The target is a NadR/Ttd14 AAA domain-containing protein from Chloroflexota.

Target sequence: MRPRKPVKQAQQEKCPLIAVVGPCAAGKSLLVQALRARGYNAREVAQEHSYVPTMWQRVTHPDLLIYLDVSWQVACRRRPTDAGANWWAELSRRLRHARRHAHLYIHTDGLTPQEVLDRTLDFLKETIP

Starting antibody Fv, numbered sequentially along each chain: VH: EVQLVQSGAEVKKPGESLKISCKGSGYTFTDYAIGWVRQMPGKGLEWMGDIDPGDSITYYSEKFKVQVTISADKSISTAYLQWSSLKASDTAMYYCAREFVGAFGVFEYWGQGTLVTVSS VL: DIVMTQTPLSLSVTPGQPASISCRSSQSELAKYWDGFAHWYLQKPGQSPQLLIYETSKRLEGVPDRFSGSGSGTDFTLKISRVEAEDVGVYYCMQQLRHTSTFGQGTKVEIK

Predicted starting complex, target first:
């Protein structure tokens, strides 16, 4: 059984831990702040800064993993940087494991922060009772 | 250079077991998922499942999850697809494929295929 | 369960003429949680599949620019601006919803 069972079926009613990962400039902090304001147990994990691919899992052991993605071009527009394409490739490698195992994936290039939040809330309402 | 080399063609009878292999080389084996794709004679491609060799986490198509087992041995950079009891309808070409780091759920490198023939 | 429906299933083209292949994904209650991309593969006669287009419109390195992909939502298109003899084979679209991948039925492209 690869997909995780819904938290409602697990046993405990404690707030499930939601980890948010993704490249720089994908909007992780904004999403986490908005989720916390609504009572969710959300945490940003800086997986893109770790050469340990499983850090997100070891540090938080989350019930849900949300992956926010962004293209190199859009990330540069959102947060201009001197870092080159080689640095972006390294971030992608660090994030590969989390990307493969995410429960929710959102490609943010064409989305506003509100649209990202709305999709996340819809997912959480269907996943957490 | 990245290569996926599959085991050779198999001729089997219904009810027999089978384990076919896919050896990866030219890259760090545990860094990329390996998927398995079936192609029945004259038919299209069907995704069967994939495995992350780094943590052994495996995802299956609902169609195949009770019919096959996907596994990997990272010490020899090899992924496996196996049946406990073959059926004639398992006659097909089976491809392994390696994950593309540039896009989620996409396969960039493919093995040469393993033809499995199951007949009485 | 996503179903990927390709049209046409077979296409016979005069060399140098354009070709267009459509791919439509079905709806599911989980569709809103995927990236909305389609990917395209070519399987030439007697060969393994090869990736051509990923994330709807991005060509893999080495793929000629006569191949282009487009689309959004549930409707996607692969175009070949000028079909060449080496383009013969079966073209497949594919999507992944979370952890499950689905190929279309394939479109056979032949030279007339």
């Amino acid at each position: 059984m690869r997909p995780r069972k819904p938290v409602k079926q697990a046993q405990q009613e404690k707030c499930p831990l939601i980890a948010v990962v993704g490249p720089c400039a994908a909007g992780k902090s904004l999403l986490v702040q908005a989720l916390r304001a609504r009572g969710y147990n959300a945490r940003e994990v800086a997986q893109e800064h770790s050469y340990v691919p499983t850090m997100w899992q070891r540090v938080t052991h989350p019930d849900l993993l949300i992956y926010l993605d962004v293209s190199w071009q859009v990330a540069c527009r959102r947060r201009p940087t001197d870092a080159g394409a080689n640095w972006w490739a390294e971030l992608s490698r660090r994030l590969r494991h989390a990307r493969r195992h995410a429960h929710l994936y959102i490609h943010t290039d064409g989305l506003t922060p509100q649209e990202v939040l709305d999709r996340t809330l819809d997912f959480l309402k269907e996943t957490i009772p | 250079e990245v290569q996926l080399v599959q085991s050779g063609a198999e001729v089997k009878k219904p009810g027999e077991s089978l384990k076919i292999s896919c050896k990866g080389s030219g890259y760090t084996f545990t860094d990329y998922a390996i998927g398995w794709v079936r192609q029945m004679p004259g038919k299209g491609l069907e995704w069967m499942g994939d495995i992350d060799p780094g943590d052994s986490i495996t995802y299956y198509s609902e169609k195949f999850k009770v019919q096959v087992t996907i596994s990997a041995d990272k010490s020899i950079s090899t992924a496996y697809l196996q049946w406990s009891s073959l059926k004639a309808s398992d006659t097909a070409m089976y491809y392994c494929a390696r994950e593309f780091v540039g896009a989620f759920g996409v396969f960039e490198y493919w093995g040469q295929g393993t033809l499995v023939t199951v007949s009485s | 369960d996503i179903v990927m429906t390709q049209t046409p299933l077979s296409l016979s083209v005069t060399p140098g003429q354009p070709a267009s292949i459509s791919c439509r994904s079905s709806q599911s209650e989980l569709a809103k949680y995927w990236d909305g991309f389609a990917h395209w593969y070519l399987q030439k006669p007697g060969q393994s599949p090869q990736l051509l287009i990923y994330e709807t419109s991005k060509r893999l390195e080495g793929v000629p620019d006569r191949f282009s992909g487009s689309g959004s939502g549930t409707d996607f298109t692969l175009k070949i601006s000028r079909v060449e003899a080496e383009d013969v084979g079966v073209y497949y679209c594919m999507q992944q919803l979370r952890h499950t991948s689905t190929f279309g039925q394939g479109t056979k492209v032949e030279i007339k």

Every structure and every change in binding here comes from computation, not measurement.

Problem: What is the expected binding outcome of light F37N, in CDR-L1, relative to the starting design?

Solution: Binding is predicted to be impaired. Light Phe37 rests against target His107, while the asparagine variant cannot be placed reliably. Losing the aromatic ring is a plausible cause. The start remains the incumbent, the best design so far.

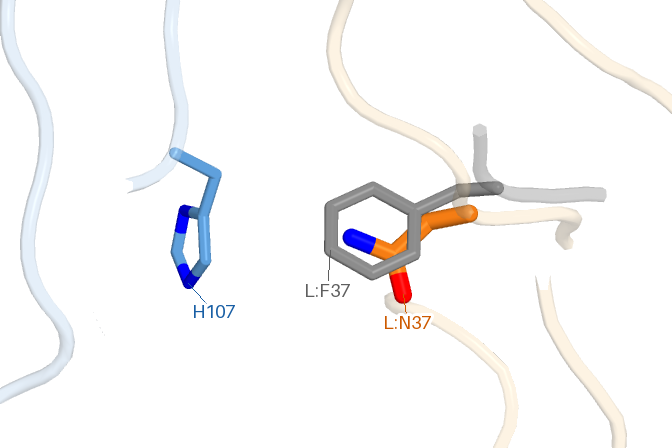
Light F37N beside target His107, with the old side chain gray, the new one orange and the target blue. Dashes in these pictures mark polar contacts in a single prediction; a bond that most other predictions lack is treated as absent in the text.

Problem: Is heavy T58Y in CDR-H2, together with heavy V106S in CDR-H3, an improvement or a regression?

Solution: A predicted improvement, and both mutations carry forward. Neither position touches the target consistently, before or after, so the contacts do not explain the gain. Because they arrive together, neither mutation can take the credit alone.

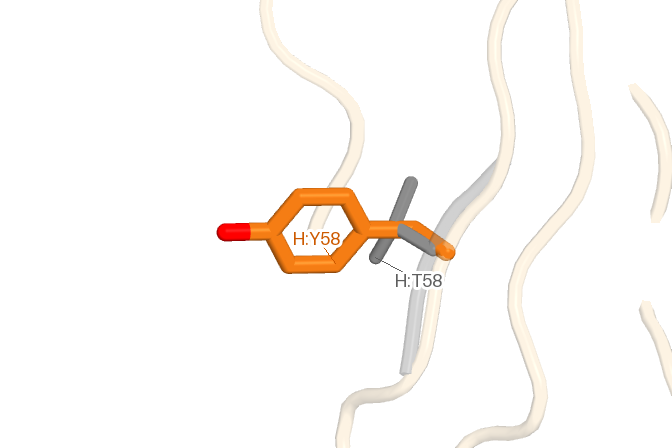
Heavy T58Y, with the old binder overlaid on the new pose and no target residue close enough to draw.

Problem: What's the binding outcome of light W34T, in CDR-L1?

Solution: A predicted reduction. Light Trp34 lies against target Arg99, Ala102 and Tyr105, whereas threonine offers only a hydrogen bond to the Tyr105 backbone. The binder shifts, gaining heavy-chain contacts with target His97 and His101 but losing light Tyr33's hydrogen bonds to target Tyr105 and Glu126. The broad indole ring seems to seat the whole loop.

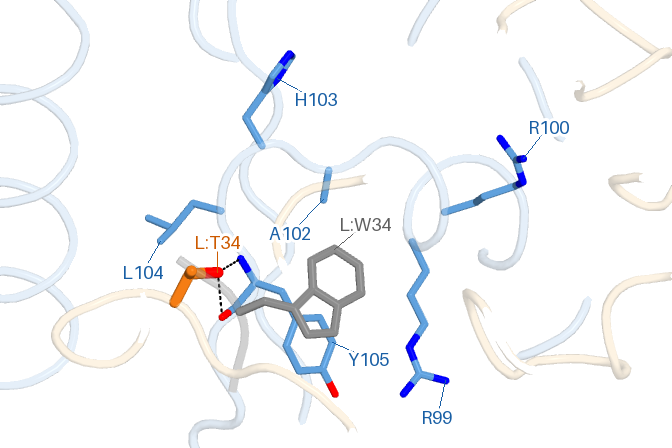
Light W34T beside the target stretch from Arg99 to Tyr105.

Problem: How is heavy Y32F, in CDR-H1, expected to compare with the incumbent?

Solution: Predicted binding is comparable, and the incumbent stays. Either ring leans on target Ala89, suggesting that the tyrosine hydroxyl adds little here.

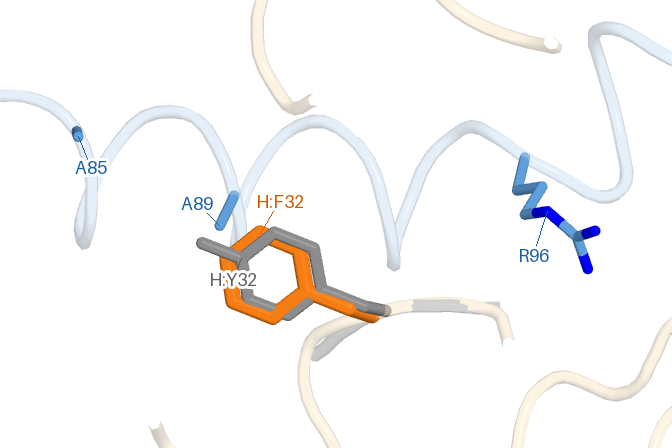
Heavy Y32F with target Ala85, Ala89 and Arg96.

Problem: Is light Q96Y, in CDR-L3, an improvement or a regression?

Solution: A large predicted regression. Light Gln96 hydrogen-bonds to target Arg99; tyrosine instead reaches the backbone of target Arg100, and the binder moves. The heavy chain gains contacts with target His97 and His101, while light Tyr33 and Asp35 lose their backbone pairing with target Tyr105. The bulkier side chain may pry CDR-L1 away from that strand.

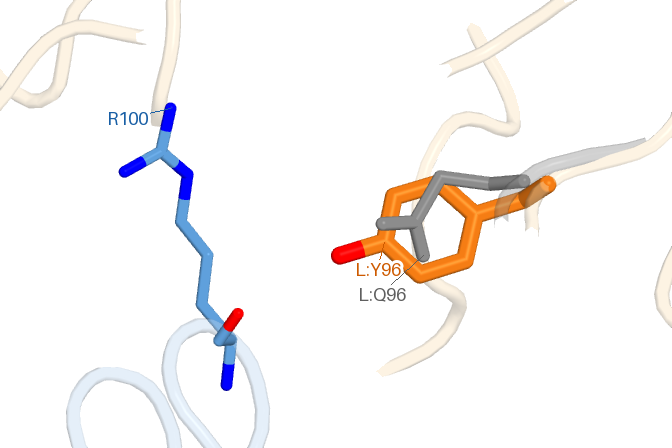
Light Q96Y near target Arg100, with the old binder overlaid on the new pose.

Problem: What does heavy D50G, in CDR-H2, do to binding?

Solution: No meaningful shift is predicted, so the aspartate stays. Glycine gives up a salt bridge to target Arg100, while heavy Asp31 gains contact with target Arg93. The bridge may be dispensable, or its loss may be offset.

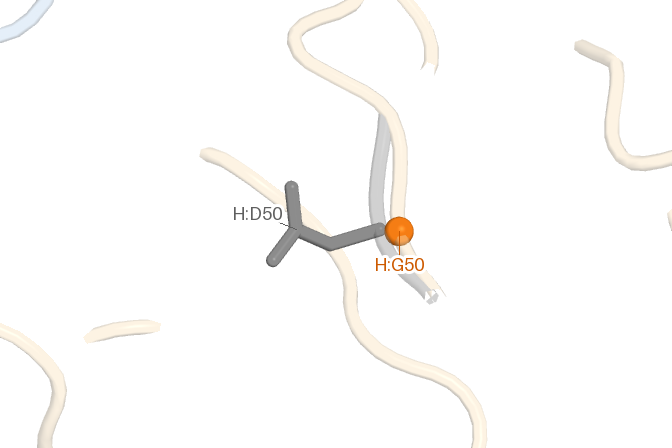
Heavy D50G, with the old binder overlaid on the new pose and no target residue within drawing range.

Problem: What is the expected outcome of light W34V relative to the incumbent?

Solution: Predicted binding is severely impaired. No dependable structure emerges to show what replaces the tryptophan's contacts with target Arg99, Ala102 and Tyr105. Taken with threonine, valine suggests that a small branched side chain, polar or greasy, cannot stand in for the ring.

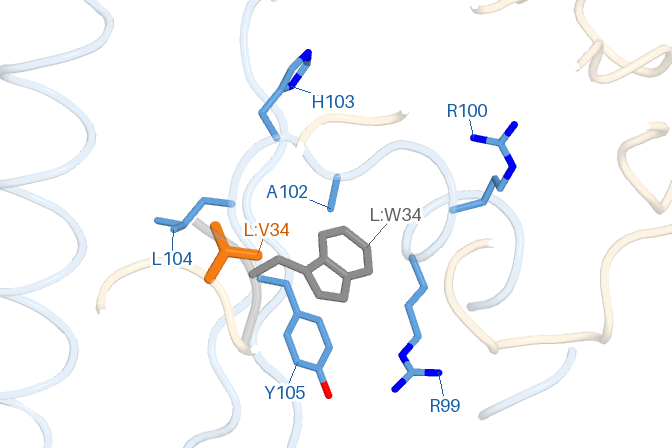
Light W34V beside target residues Arg99 through Tyr105.

Problem: Is light H99T, in CDR-L3, an improvement or a regression?

Solution: A predicted improvement, and this step sets a new incumbent. Histidine rests against target Arg100, whereas threonine makes a backbone hydrogen bond to it. Heavy Asp31 also picks up contact with target Arg93. The smaller side chain may let the loop's backbone settle into bonding position.

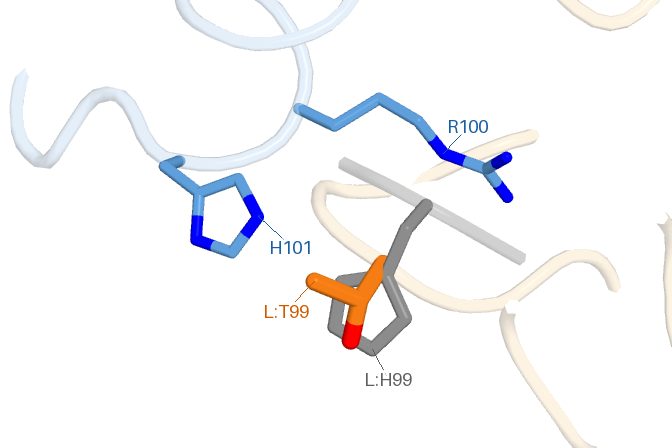
Light H99T with target Arg100 and His101.

Problem: What's the binding outcome of heavy Y59L, in CDR-H2?

Solution: A predicted reduction. Heavy Tyr59 covers target Arg100 and His101 and hydrogen-bonds to the histidine. Leucine, with no polar tip, keeps only the arginine contact. Light Thr99 also loses its backbone bond, and new contact between light Arg98 and target Ala102 apparently fails to compensate.

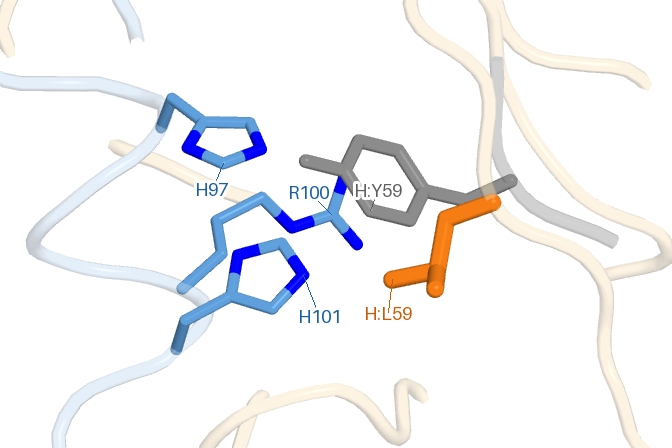
Heavy Y59L with target His97, Arg100 and His101.

Problem: How is heavy E99S, in CDR-H3, expected to fare against the incumbent?

Solution: Modelled binding is impaired. Heavy Glu99 forms a salt bridge with target Arg96, which short, neutral serine cannot replace. Heavy Phe104 gains contact with target Tyr105, but light Asp35 loses its backbone pairing there, and light Phe37 leaves target His107. The cost may therefore extend beyond the missing charge.

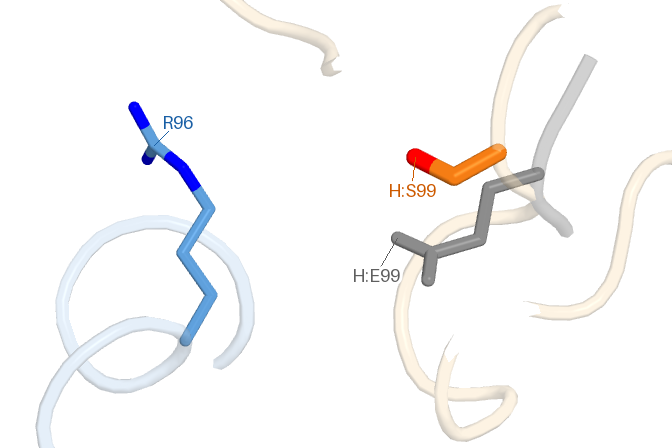
Heavy E99S with target Arg96.

Problem: Is heavy D50T an improvement or a regression?

Solution: A predicted regression. Threonine only grazes target Arg100, and heavy Glu99 switches its salt bridge from target Arg96 to that arginine. Heavy Tyr59 and light Thr99 lose their hydrogen bonds to the target. Since glycine is tolerated in an earlier incumbent, this rearrangement is a likelier cause than the lost aspartate bridge alone.

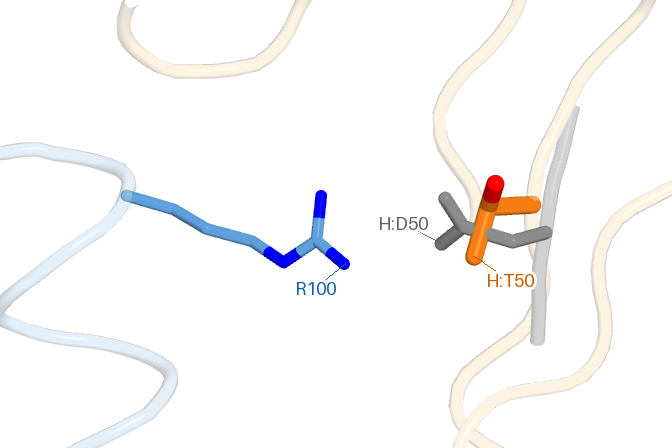
Heavy D50T with target Arg100.

Problem: What does heavy A33W, in CDR-H1, do to binding?

Solution: It reduces predicted binding. Alanine just brushes target Arg96, while tryptophan presses against both Arg96 and Arg100. Heavy Asp50 also gains packing against target Arg100, but light Thr99 loses its backbone bond there. The added bulk may disturb the polar arrangement around these arginines.

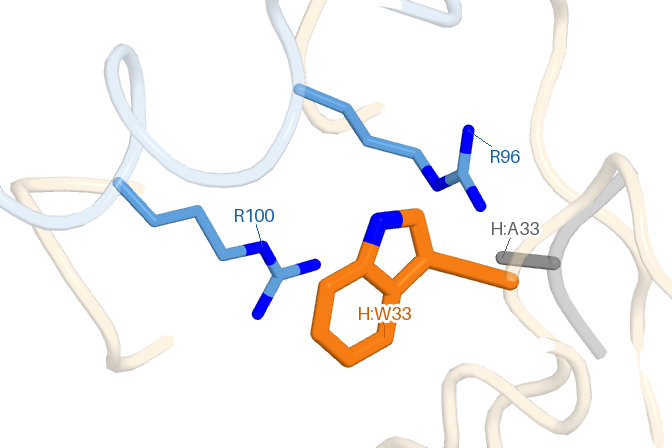
Heavy A33W with target Arg96 and Arg100.

Problem: What is the expected outcome of heavy Y59N relative to the incumbent?

Solution: Computed binding is greatly impaired. Asparagine loses the tyrosine's hold on target His101 and scarcely reaches target Arg100. Leucine keeps the arginine contact and suffers less, so this position seems to need reach and surface that polarity alone cannot supply.

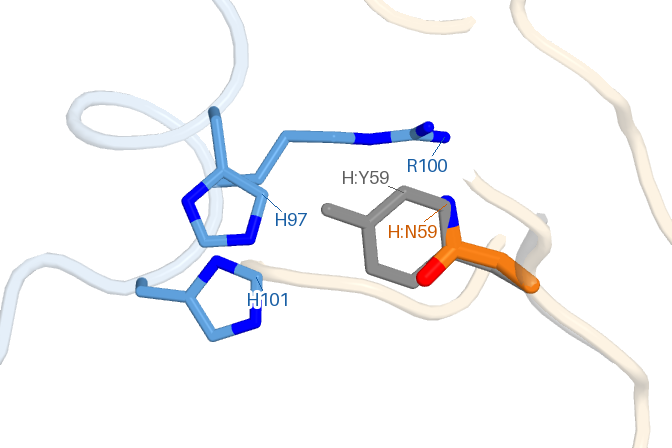
Heavy Y59N with target His97, Arg100 and His101.

Problem: Is heavy D31L, in CDR-H1, an improvement or a regression?

Solution: A predicted improvement, and the mutation is kept. Aspartate touches target Arg93 and makes a backbone hydrogen bond to target Arg96; leucine instead settles against the target's helical Ala89 and Glu90. Heavy Tyr32 and Ala33 gain contact with target Ala89 and Arg96 respectively, and heavy Asp55 forms a salt bridge with target Arg93. A nonpolar side chain plausibly suits this patch while leaving that arginine to another partner.

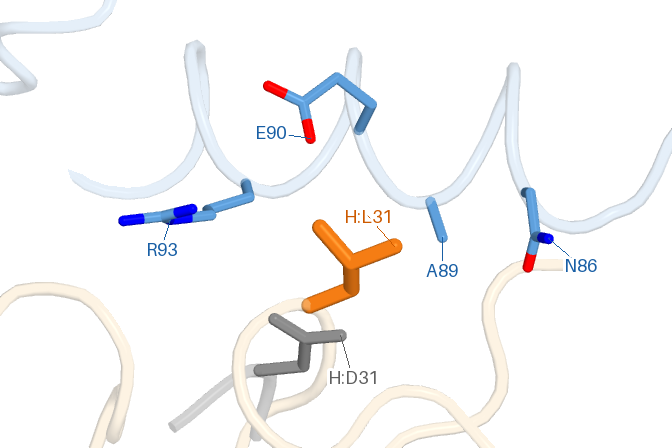
Heavy D31L with target Asn86, Ala89, Glu90 and Arg93.

The best design overall carries heavy D31L, T58Y and V106S with light H99T, and it is predicted to bind far better than the start.

Final sequence: VH: EVQLVQSGAEVKKPGESLKISCKGSGYTFTLYAIGWVRQMPGKGLEWMGDIDPGDSIYYYSEKFKVQVTISADKSISTAYLQWSSLKASDTAMYYCAREFVGAFGSFEYWGQGTLVTVSS VL: DIVMTQTPLSLSVTPGQPASISCRSSQSELAKYWDGFAHWYLQKPGQSPQLLIYETSKRLEGVPDRFSGSGSGTDFTLKISRVEAEDVGVYYCMQQLRTTSTFGQGTKVEIK

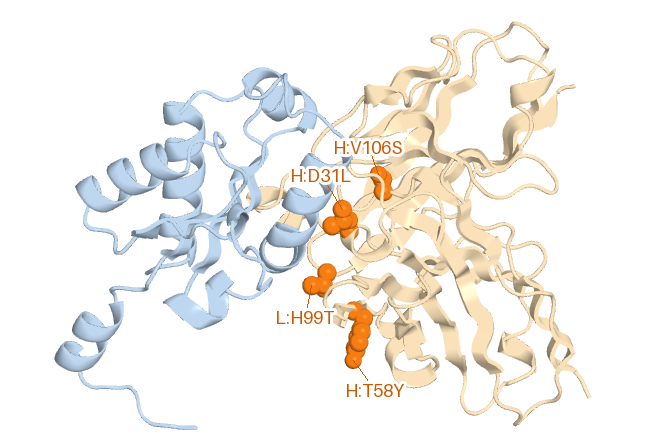
The final complex, with the target pale blue, the binder pale orange and side chains that differ from the start as orange spheres.

What does this target want? Along its strand from Leu104 to His107, the predictions favor an aromatic CDR-L1: a broad ring at light Trp34, another at light Phe37, and backbone pairing from light Tyr33 and Asp35 to target Tyr105.

On the target's arginine-rich helix, they favor acidic partners, notably heavy Glu99 for target Arg96, although that bridge is not evident in the final model. There, heavy Asp55, Asp52 and Asp50 meet target Arg93, Arg96 and Arg100 respectively. They also favor a hydrogen-bonding aromatic at heavy 59, a compact threonine at light 99 and a nonpolar leucine at heavy 31.

The predictions argue against small residues at light 34, bulky rings at light 96 or heavy 33, and threonine at heavy 50. A new contact seems to help little when it comes at the expense of hydrogen bonds to target Arg100 or Tyr105.